# Mutating a minibinder against a PemK/MazF family toxin

The starting design was a 67-residue helical minibinder that sat with its first and third helices against a type II toxin-antitoxin system PemK/MazF family toxin from Actinomycetes. All structures and effects on binding described here were computed by a prediction model, not measured in a laboratory.

Target sequence: MSNRFFRGQIWAATLPGLSEEEFYLVISQNPRNHGLGTALVVRITSKVKPDLASIVRIPAGEPVRGRVLCDDIEEMRDADAHRLLGAFSPLTMRMVSRALRVALALD

Starting binder sequence: MIEDLTDEEFFEYLMSAFTNAVNGLRKTGKMSKSKKEKLKARFEKEIEKITDPENKEVFREYLEELD

Co-folded model of the target and the binder:
């Protein structure tokens, strides 16, 4: 059974070449996710990080805690994903969208 | 806040809310057929508020993928 990735979902996954499971936020468009069977993701960390515009502090009330590293974009394949942890609210996804614009130098 | 959502953001909200509710039930180990059906019924009422026909069908399919 293949995973179906939706923007805003948070997955526990182990990407190729890494030994540790990490948490990843799906940021790519749903038609792209469906068409390619993979997702573009950014890593969520519990580590303390500098206050950069490309790093989002996750608001209280979301399914996970920590910081979203919007400059750390990776591809997550179906086989990499282990379990679905939840999904961020639209308000948090607006914060992520702003941080991605900063990270990628978009208008 | 939620009242100011675009059509796509409203769809994302419904997907997120359903996903979080399902995971909440799984974490408790209390995913009975009755609870699954009640959860589906709650979210089925919201389907008609989705404006994009493709998103409606995606949400319907997502509701059915619950085990």

Helix 1 supplied most of the interface. Binder S16, N20 and N23 hydrogen-bonded to the target backbone along L84 to F88, mostly a strand, and binder T19 lay against the same stretch. Binder E9 and E12 formed salt bridges with target R94 and R7, respectively. Binder L5 and Y13 rested on target P90, and binder M1 on target L91.

A second patch centred on target F6, which was surrounded by binder M15, V58 and Y62. That tyrosine also hydrogen-bonded to target Q9, while E61 and E65 of binder helix 3 paired with target R4. Each variant was built on and compared with the best design up to that point, called the reference.

## S16A

S16A, in binder helix 1, ranked higher than the starting design. The serine had hydrogen-bonded to the backbone of target A87 and F88, whereas the alanine simply packed against A87. A hydroxyl has to shed water to enter an interface, and these hydrogen bonds may not have repaid that cost, making a small nonpolar group the better fit. This variant became the reference.

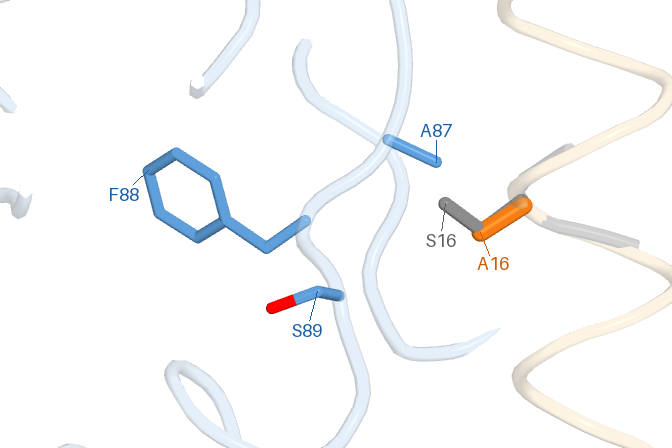
S16A is shown with the old side chain in gray, the new one in orange, and target A87, F88 and S89 in blue. Dashes in these pictures mark polar contacts in a single prediction; the text goes by what most predictions agree on, which may be fewer bonds.

## E46L

With E46L, in binder helix 2, predicted affinity decreased sharply. Neither the glutamate nor the leucine made lasting contact with the target, and the only difference was added packing of binder E61 on target R4. The contacts did not explain the loss, though an effect on the binder's own fold was possible. E46 was kept.

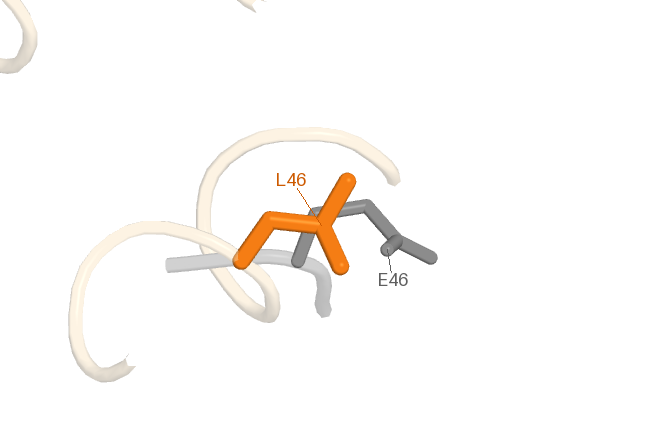
E46L is shown with no target residue near enough to draw.

## A21E/S32T/E65S

The combination A21E/S32T/E65S was predicted to weaken binding. Binder positions 21, in helix 1, and 32, in a loop, had no stable target contact before or after. In helix 3, E65S removed a salt bridge to target R4, and the short serine made no contact in its place. That may have contributed, but the three mutations could not be judged separately. None was retained.

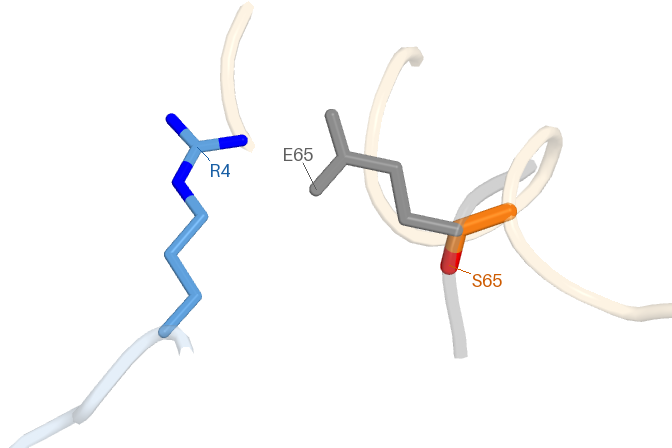
E65S is shown beside target R4.

## V58S

V58S, in helix 3, was expected to give a weaker binder. Serine still touched target F6, as valine had, and new packing appeared between binder E9 and target P90 and between binder F11 and target F6. A small polar side chain was probably a poorer neighbour for the aromatic ring than valine's two methyl groups, even with the contact preserved. The reference stayed as it was.

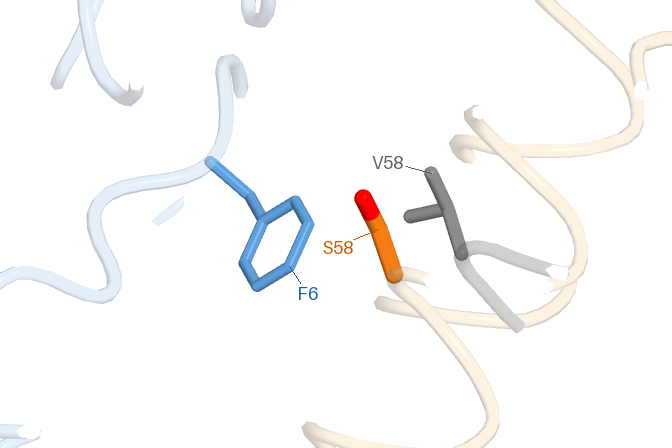
V58S is shown next to target F6.

## A16I/Y62F/E65T

A16I/Y62F/E65T was far less likely to bind, by the model. The binder could not be placed reliably on the target, so its new contacts were unknown. Isoleucine may have been too bulky where binder A16 met target A87. In helix 3, phenylalanine lacked the hydroxyl for a hydrogen bond to target Q9, and threonine lacked the charge for a salt bridge to target R4. Any of these could have mattered, and the variant was dropped.

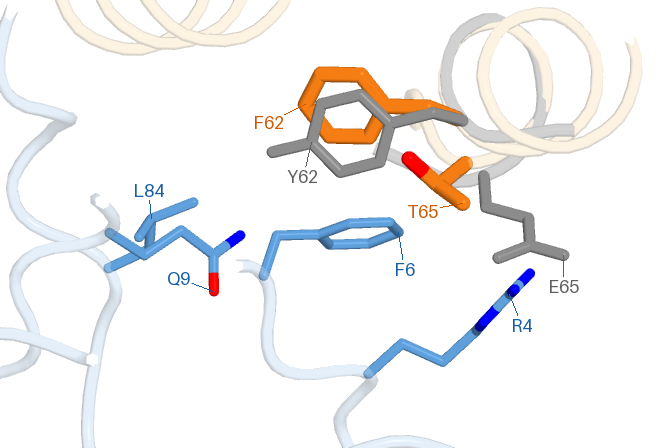
Y62F and E65T are laid onto the earlier design's pose, with target R4, F6, Q9 and L84.

## N23V

N23V, in helix 1, was predicted to strengthen binding greatly. In the reference, the asparagine hydrogen-bonded to the backbone of target L85. Valine instead packed against target L84 and L85, and binder E9 gained contact with target P90.

The two leucines offered a nonpolar surface, which valine could presumably cover without the cost of burying an amide. As at binder position 16, giving up a backbone hydrogen bond for compact hydrophobic packing was favored along this strand. The new reference carried S16A/N23V.

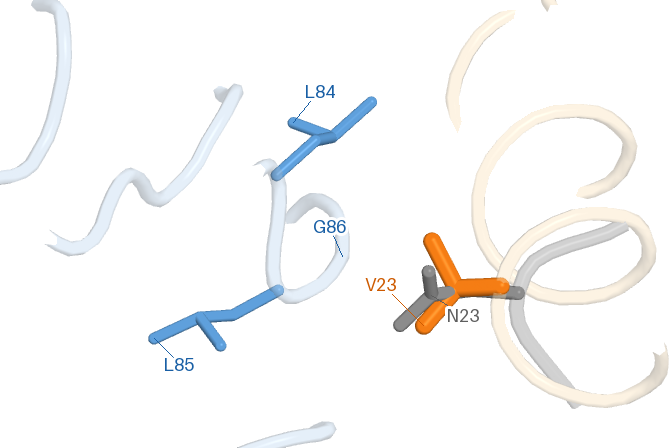
N23V is shown against target L84, L85 and G86.

## K49R

K49R left predicted affinity essentially unchanged. This helix 2 position made no persistent target contact with either residue, and the swap preserved a long, positively charged side chain, so the interface had little to respond to. The binder kept K49.

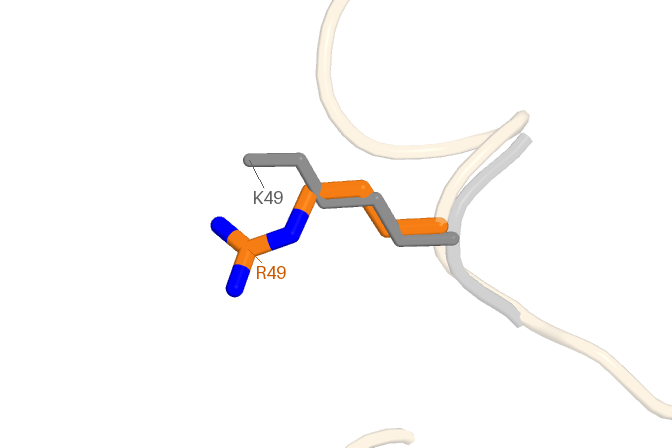
K49R is shown with no target residue within drawing distance.

## M15I/E61D/E65S

M15I/E61D/E65S ranked about level with the reference. In helix 1, isoleucine lay against target F6 as methionine had. In helix 3, both salt bridges to target R4 disappeared: the shorter D61 only grazed it, and S65 made no lasting contact. Binder M1 regained contact with target L91, while binder E9 came off target P90.

The salt bridges to R4 therefore appeared dispensable in this setting, although a gain from one mutation could have hidden a loss from another. The variant was not carried forward.

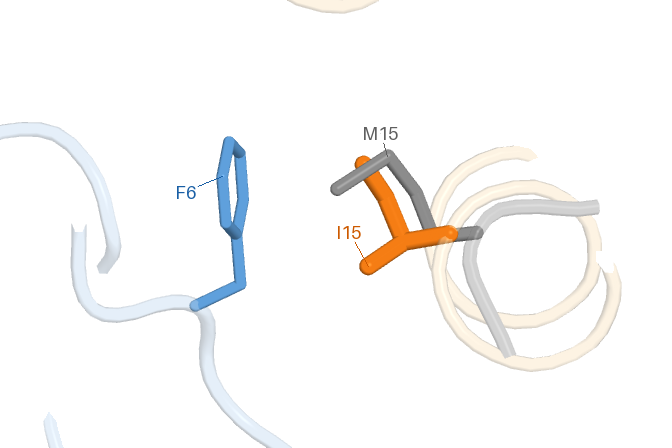
M15I is shown beside target F6.

## M1S/T6P/M15I

Predicted affinity increased with M1S/T6P/M15I. In the binder's N-terminal loop, position 1 had no stable target contact before or after, while the new P6 brushed target R94. Binder I15 took over methionine's contact with target F6, binder F11 joined it on that ring, and binder E9 added packing against target R94.

Proline restricts the backbone and may have steadied the lead-in to helix 1, while isoleucine offers a less flexible nonpolar surface than methionine. No single mutation could be credited, and all three entered the reference.

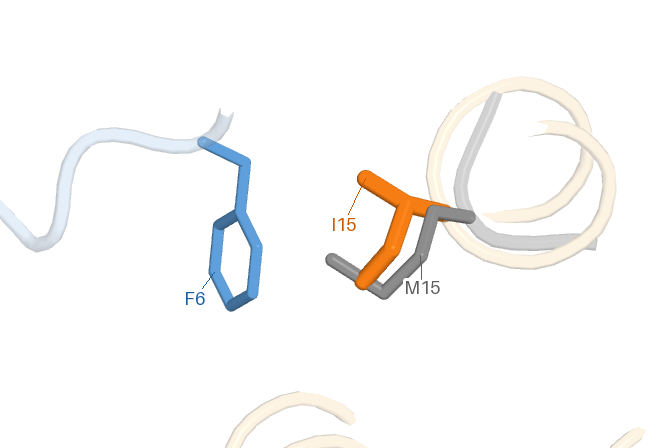
M15I in this variant is shown with target F6.

## R26Y

R26Y, in helix 1, ranked much lower. The arginine had only a glancing contact with target L84, and the tyrosine had no lasting contact at all. Farther along the helix, binder E9 lost its packing on target R94 and binder F11 left target F6. The local change seemed too small to explain the drop, so the aromatic ring may have disturbed how the helix sat. R26 stayed.

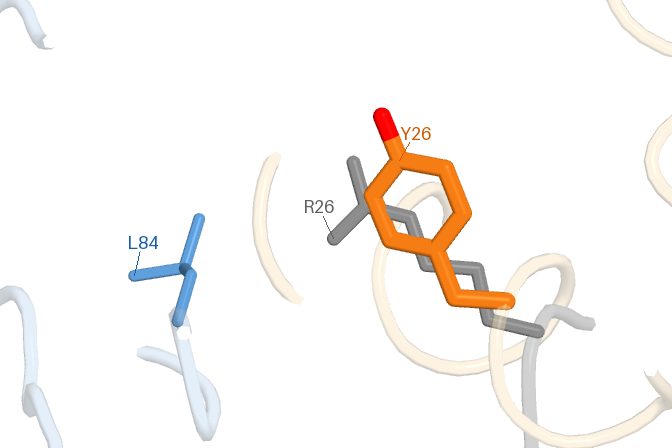
R26Y is shown near target L84.

## D52N

The D52N variant was less likely to bind, by the model. Position 52 lay in the loop between binder helices 2 and 3 and did not engage the target with either side chain. Binder E9 lost contact with target P90, which hinted at an indirect effect without revealing a cause. The aspartate was retained.

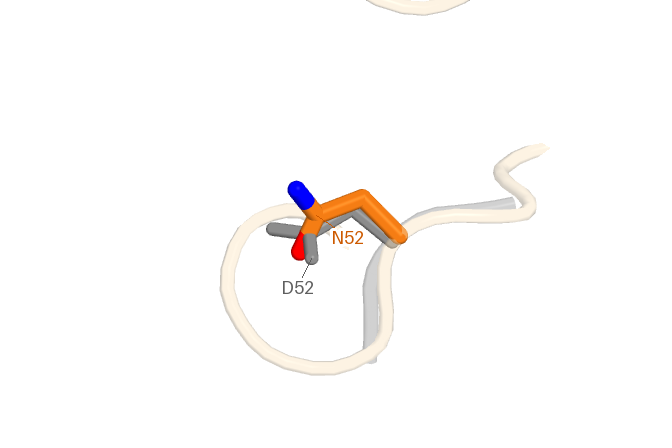
D52N is shown with no target residue close enough to include.

## F11Y

F11Y, in helix 1, was predicted to weaken binding. Phenylalanine had rested on target F6, but tyrosine left that ring and only skimmed target N30. Contacts shifted along the helix: binder E12 picked up target P90 and M93, and binder T19 hydrogen-bonded to target Q9. Meanwhile, binder E9 lost its packing on target P90 and R94, and binder Y13 came off P90.

The added hydroxyl may have been poorly accommodated in the nonpolar cluster, nudging the helix into a less favorable position. The mutation was discarded.

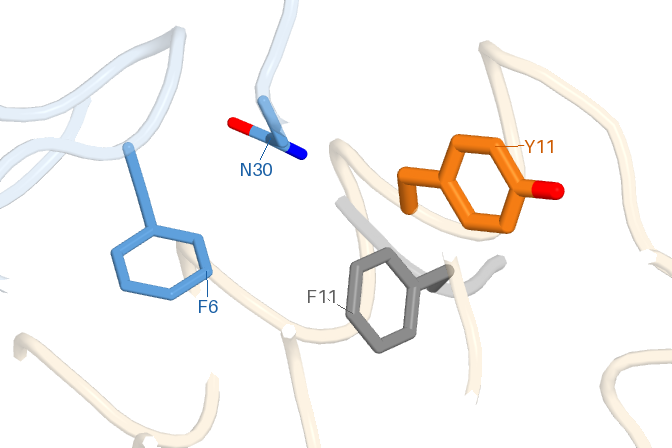
F11Y is shown with target F6 and N30.

## V23L/V58F/E65L

V23L/V58F/E65L was expected to be a much weaker binder. In helix 1, L23 still covered target L84 and L85. In helix 3, F58 reached beyond target F6 to N30, P31 and H34, and L65 replaced the salt bridge to target R4 with plain packing. Binder E54 also met target P31.

The broader footprint did not help. Larger residues in place of the two valines may have crowded surfaces that already fitted, though the mutations were not separated. The reference was unchanged.

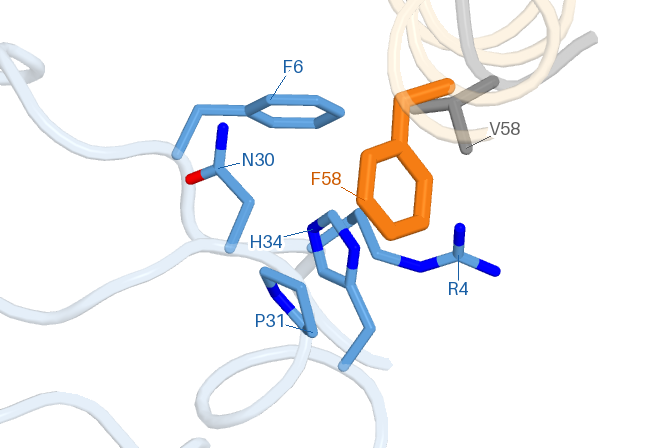
V58F is shown among target R4, F6, N30, P31 and H34.

## E9R/A16K/R26K

Predicted affinity decreased steeply with E9R/A16K/R26K, all in helix 1. Binder E9 had packed against target R94 and formed a salt bridge with it, whereas R9 put two positive charges close together. Binder K16 spread over target A87, F88 and S89, where alanine had touched only A87, and binder K26 lost the light contact with target L84.

Binder T19 gained a hydrogen bond to target Q9, and binder V58 reached target H34. Charge repulsion and a long charged residue in alanine's place were both plausible causes of the drop. The variant was set aside.

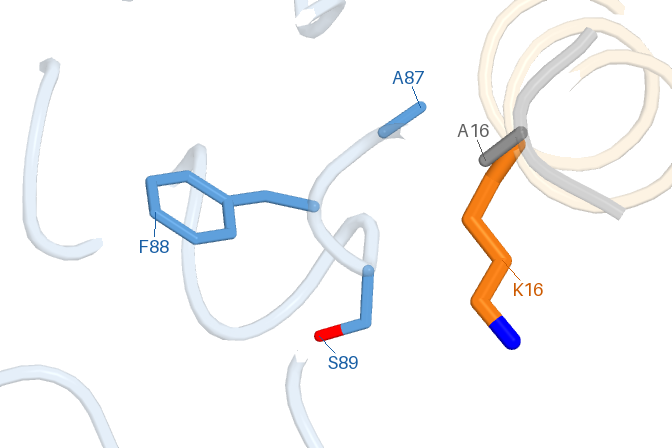
A16K is shown against target A87, F88 and S89.

## L5M/E9A/E61S

L5M/E9A/E61S ranked far lower than the reference. In the binder's N-terminal loop, M5 lost leucine's faint contacts with target P90 and R94. Binder A9 gave up the salt bridge and packing with R94 and scarcely reached P90, while binder S61 held target R4 by a hydrogen bond instead of a salt bridge.

Binder F11, E12 and A16 also lost their contacts with target F6, R7 and A87, respectively. Together with the preceding variant, this suggested that E9 helped anchor helix 1, although it was never mutated alone. None of these mutations was kept.

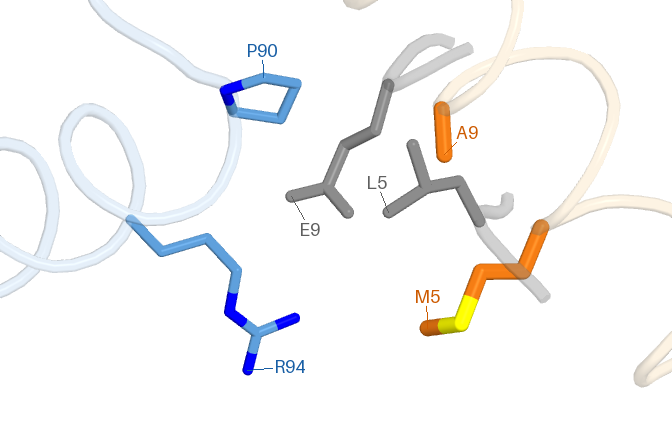
E9A and L5M are shown with target P90 and R94.

## R26K

On its own, R26K made no appreciable difference to predicted affinity. Lysine lost arginine's slight contact with target L84, and the other contacts held. That touch was evidently dispensable, so the cost of R26Y more likely came from the aromatic ring or the missing positive charge. The result also pointed to E9R, A16K or both as the problem in E9R/A16K/R26K. The reference retained R26.

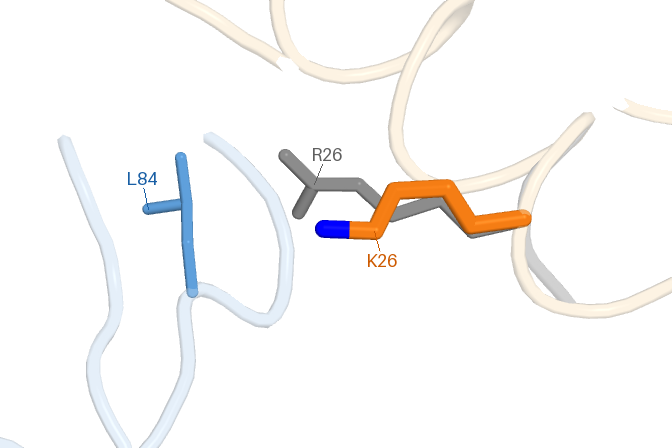
R26K is shown near target L84.

## T51E

T51E was expected to make a weaker binder. Like its neighbour D52, this binder loop position had no persistent target contact before or after mutation. Even so, binder F11 came off target F6, and binder E12 lost its salt bridge to target R7. An altered loop might have shifted the helices, but the contacts gave no direct explanation. T51 was kept.

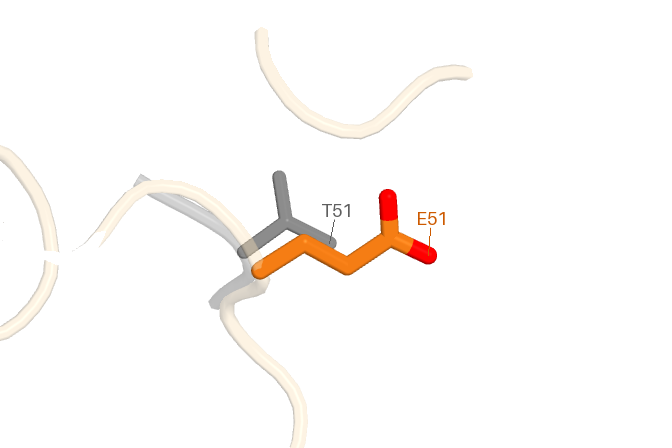
T51E is shown with no target residue near enough to appear.

## The final design and what the target wants

The best design was M1S/T6P/M15I/S16A/N23V, which ranked far higher than the start and had a confidently predicted interface.

Final binder sequence: SIEDLPDEEFFEYLIAAFTNAVVGLRKTGKMSKSKKEKLKARFEKEIEKITDPENKEVFREYLEELD

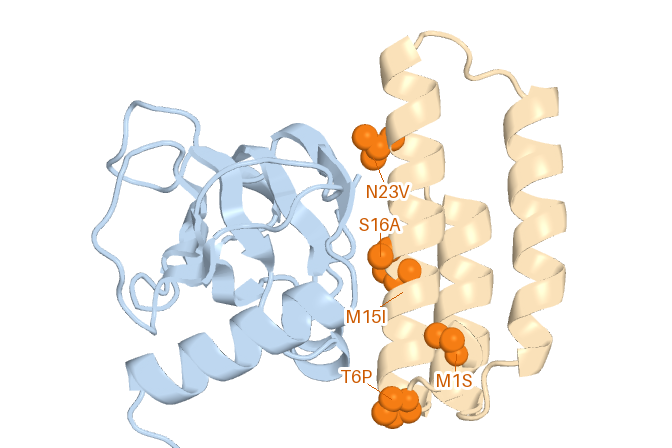
The whole final complex is shown with the target in pale blue, the binder in pale orange, and side chains that differ from the start as orange spheres.

Along the target's L84 to A87 strand, the predictions favored compact nonpolar side chains. Binder V23 and A16 had the clearest support, since each was introduced alone, and larger residues there appeared only in combinations that ranked far lower. Binder T19 and L66 added packing on this strand, and binder N20 kept its hydrogen bond to the backbone of target A87.

Around target F6, the predictions favored a hydrophobic cluster of binder F11, I15, V58 and Y62, with the tyrosine also hydrogen-bonding to target Q9. Introducing a hydroxyl at binder position 11 or 58 lowered predicted affinity.

The target's arginines were met by binder glutamates. E9, facing target R94 and sharing target P90 with binder Y13, appeared especially worth keeping acidic. Binder E12 paired with target R7, while the salt bridges from binder E61 and E65 to target R4 seemed more negotiable.

Beyond the main contacts, the predictions tolerated either lysine or arginine at binder positions 26 and 49, and favored keeping E46, T51 and D52. Overall, they argued against extra polarity beside target F6, positive charge facing target R94, tyrosine at binder position 26, and added bulk where a small side chain already fitted.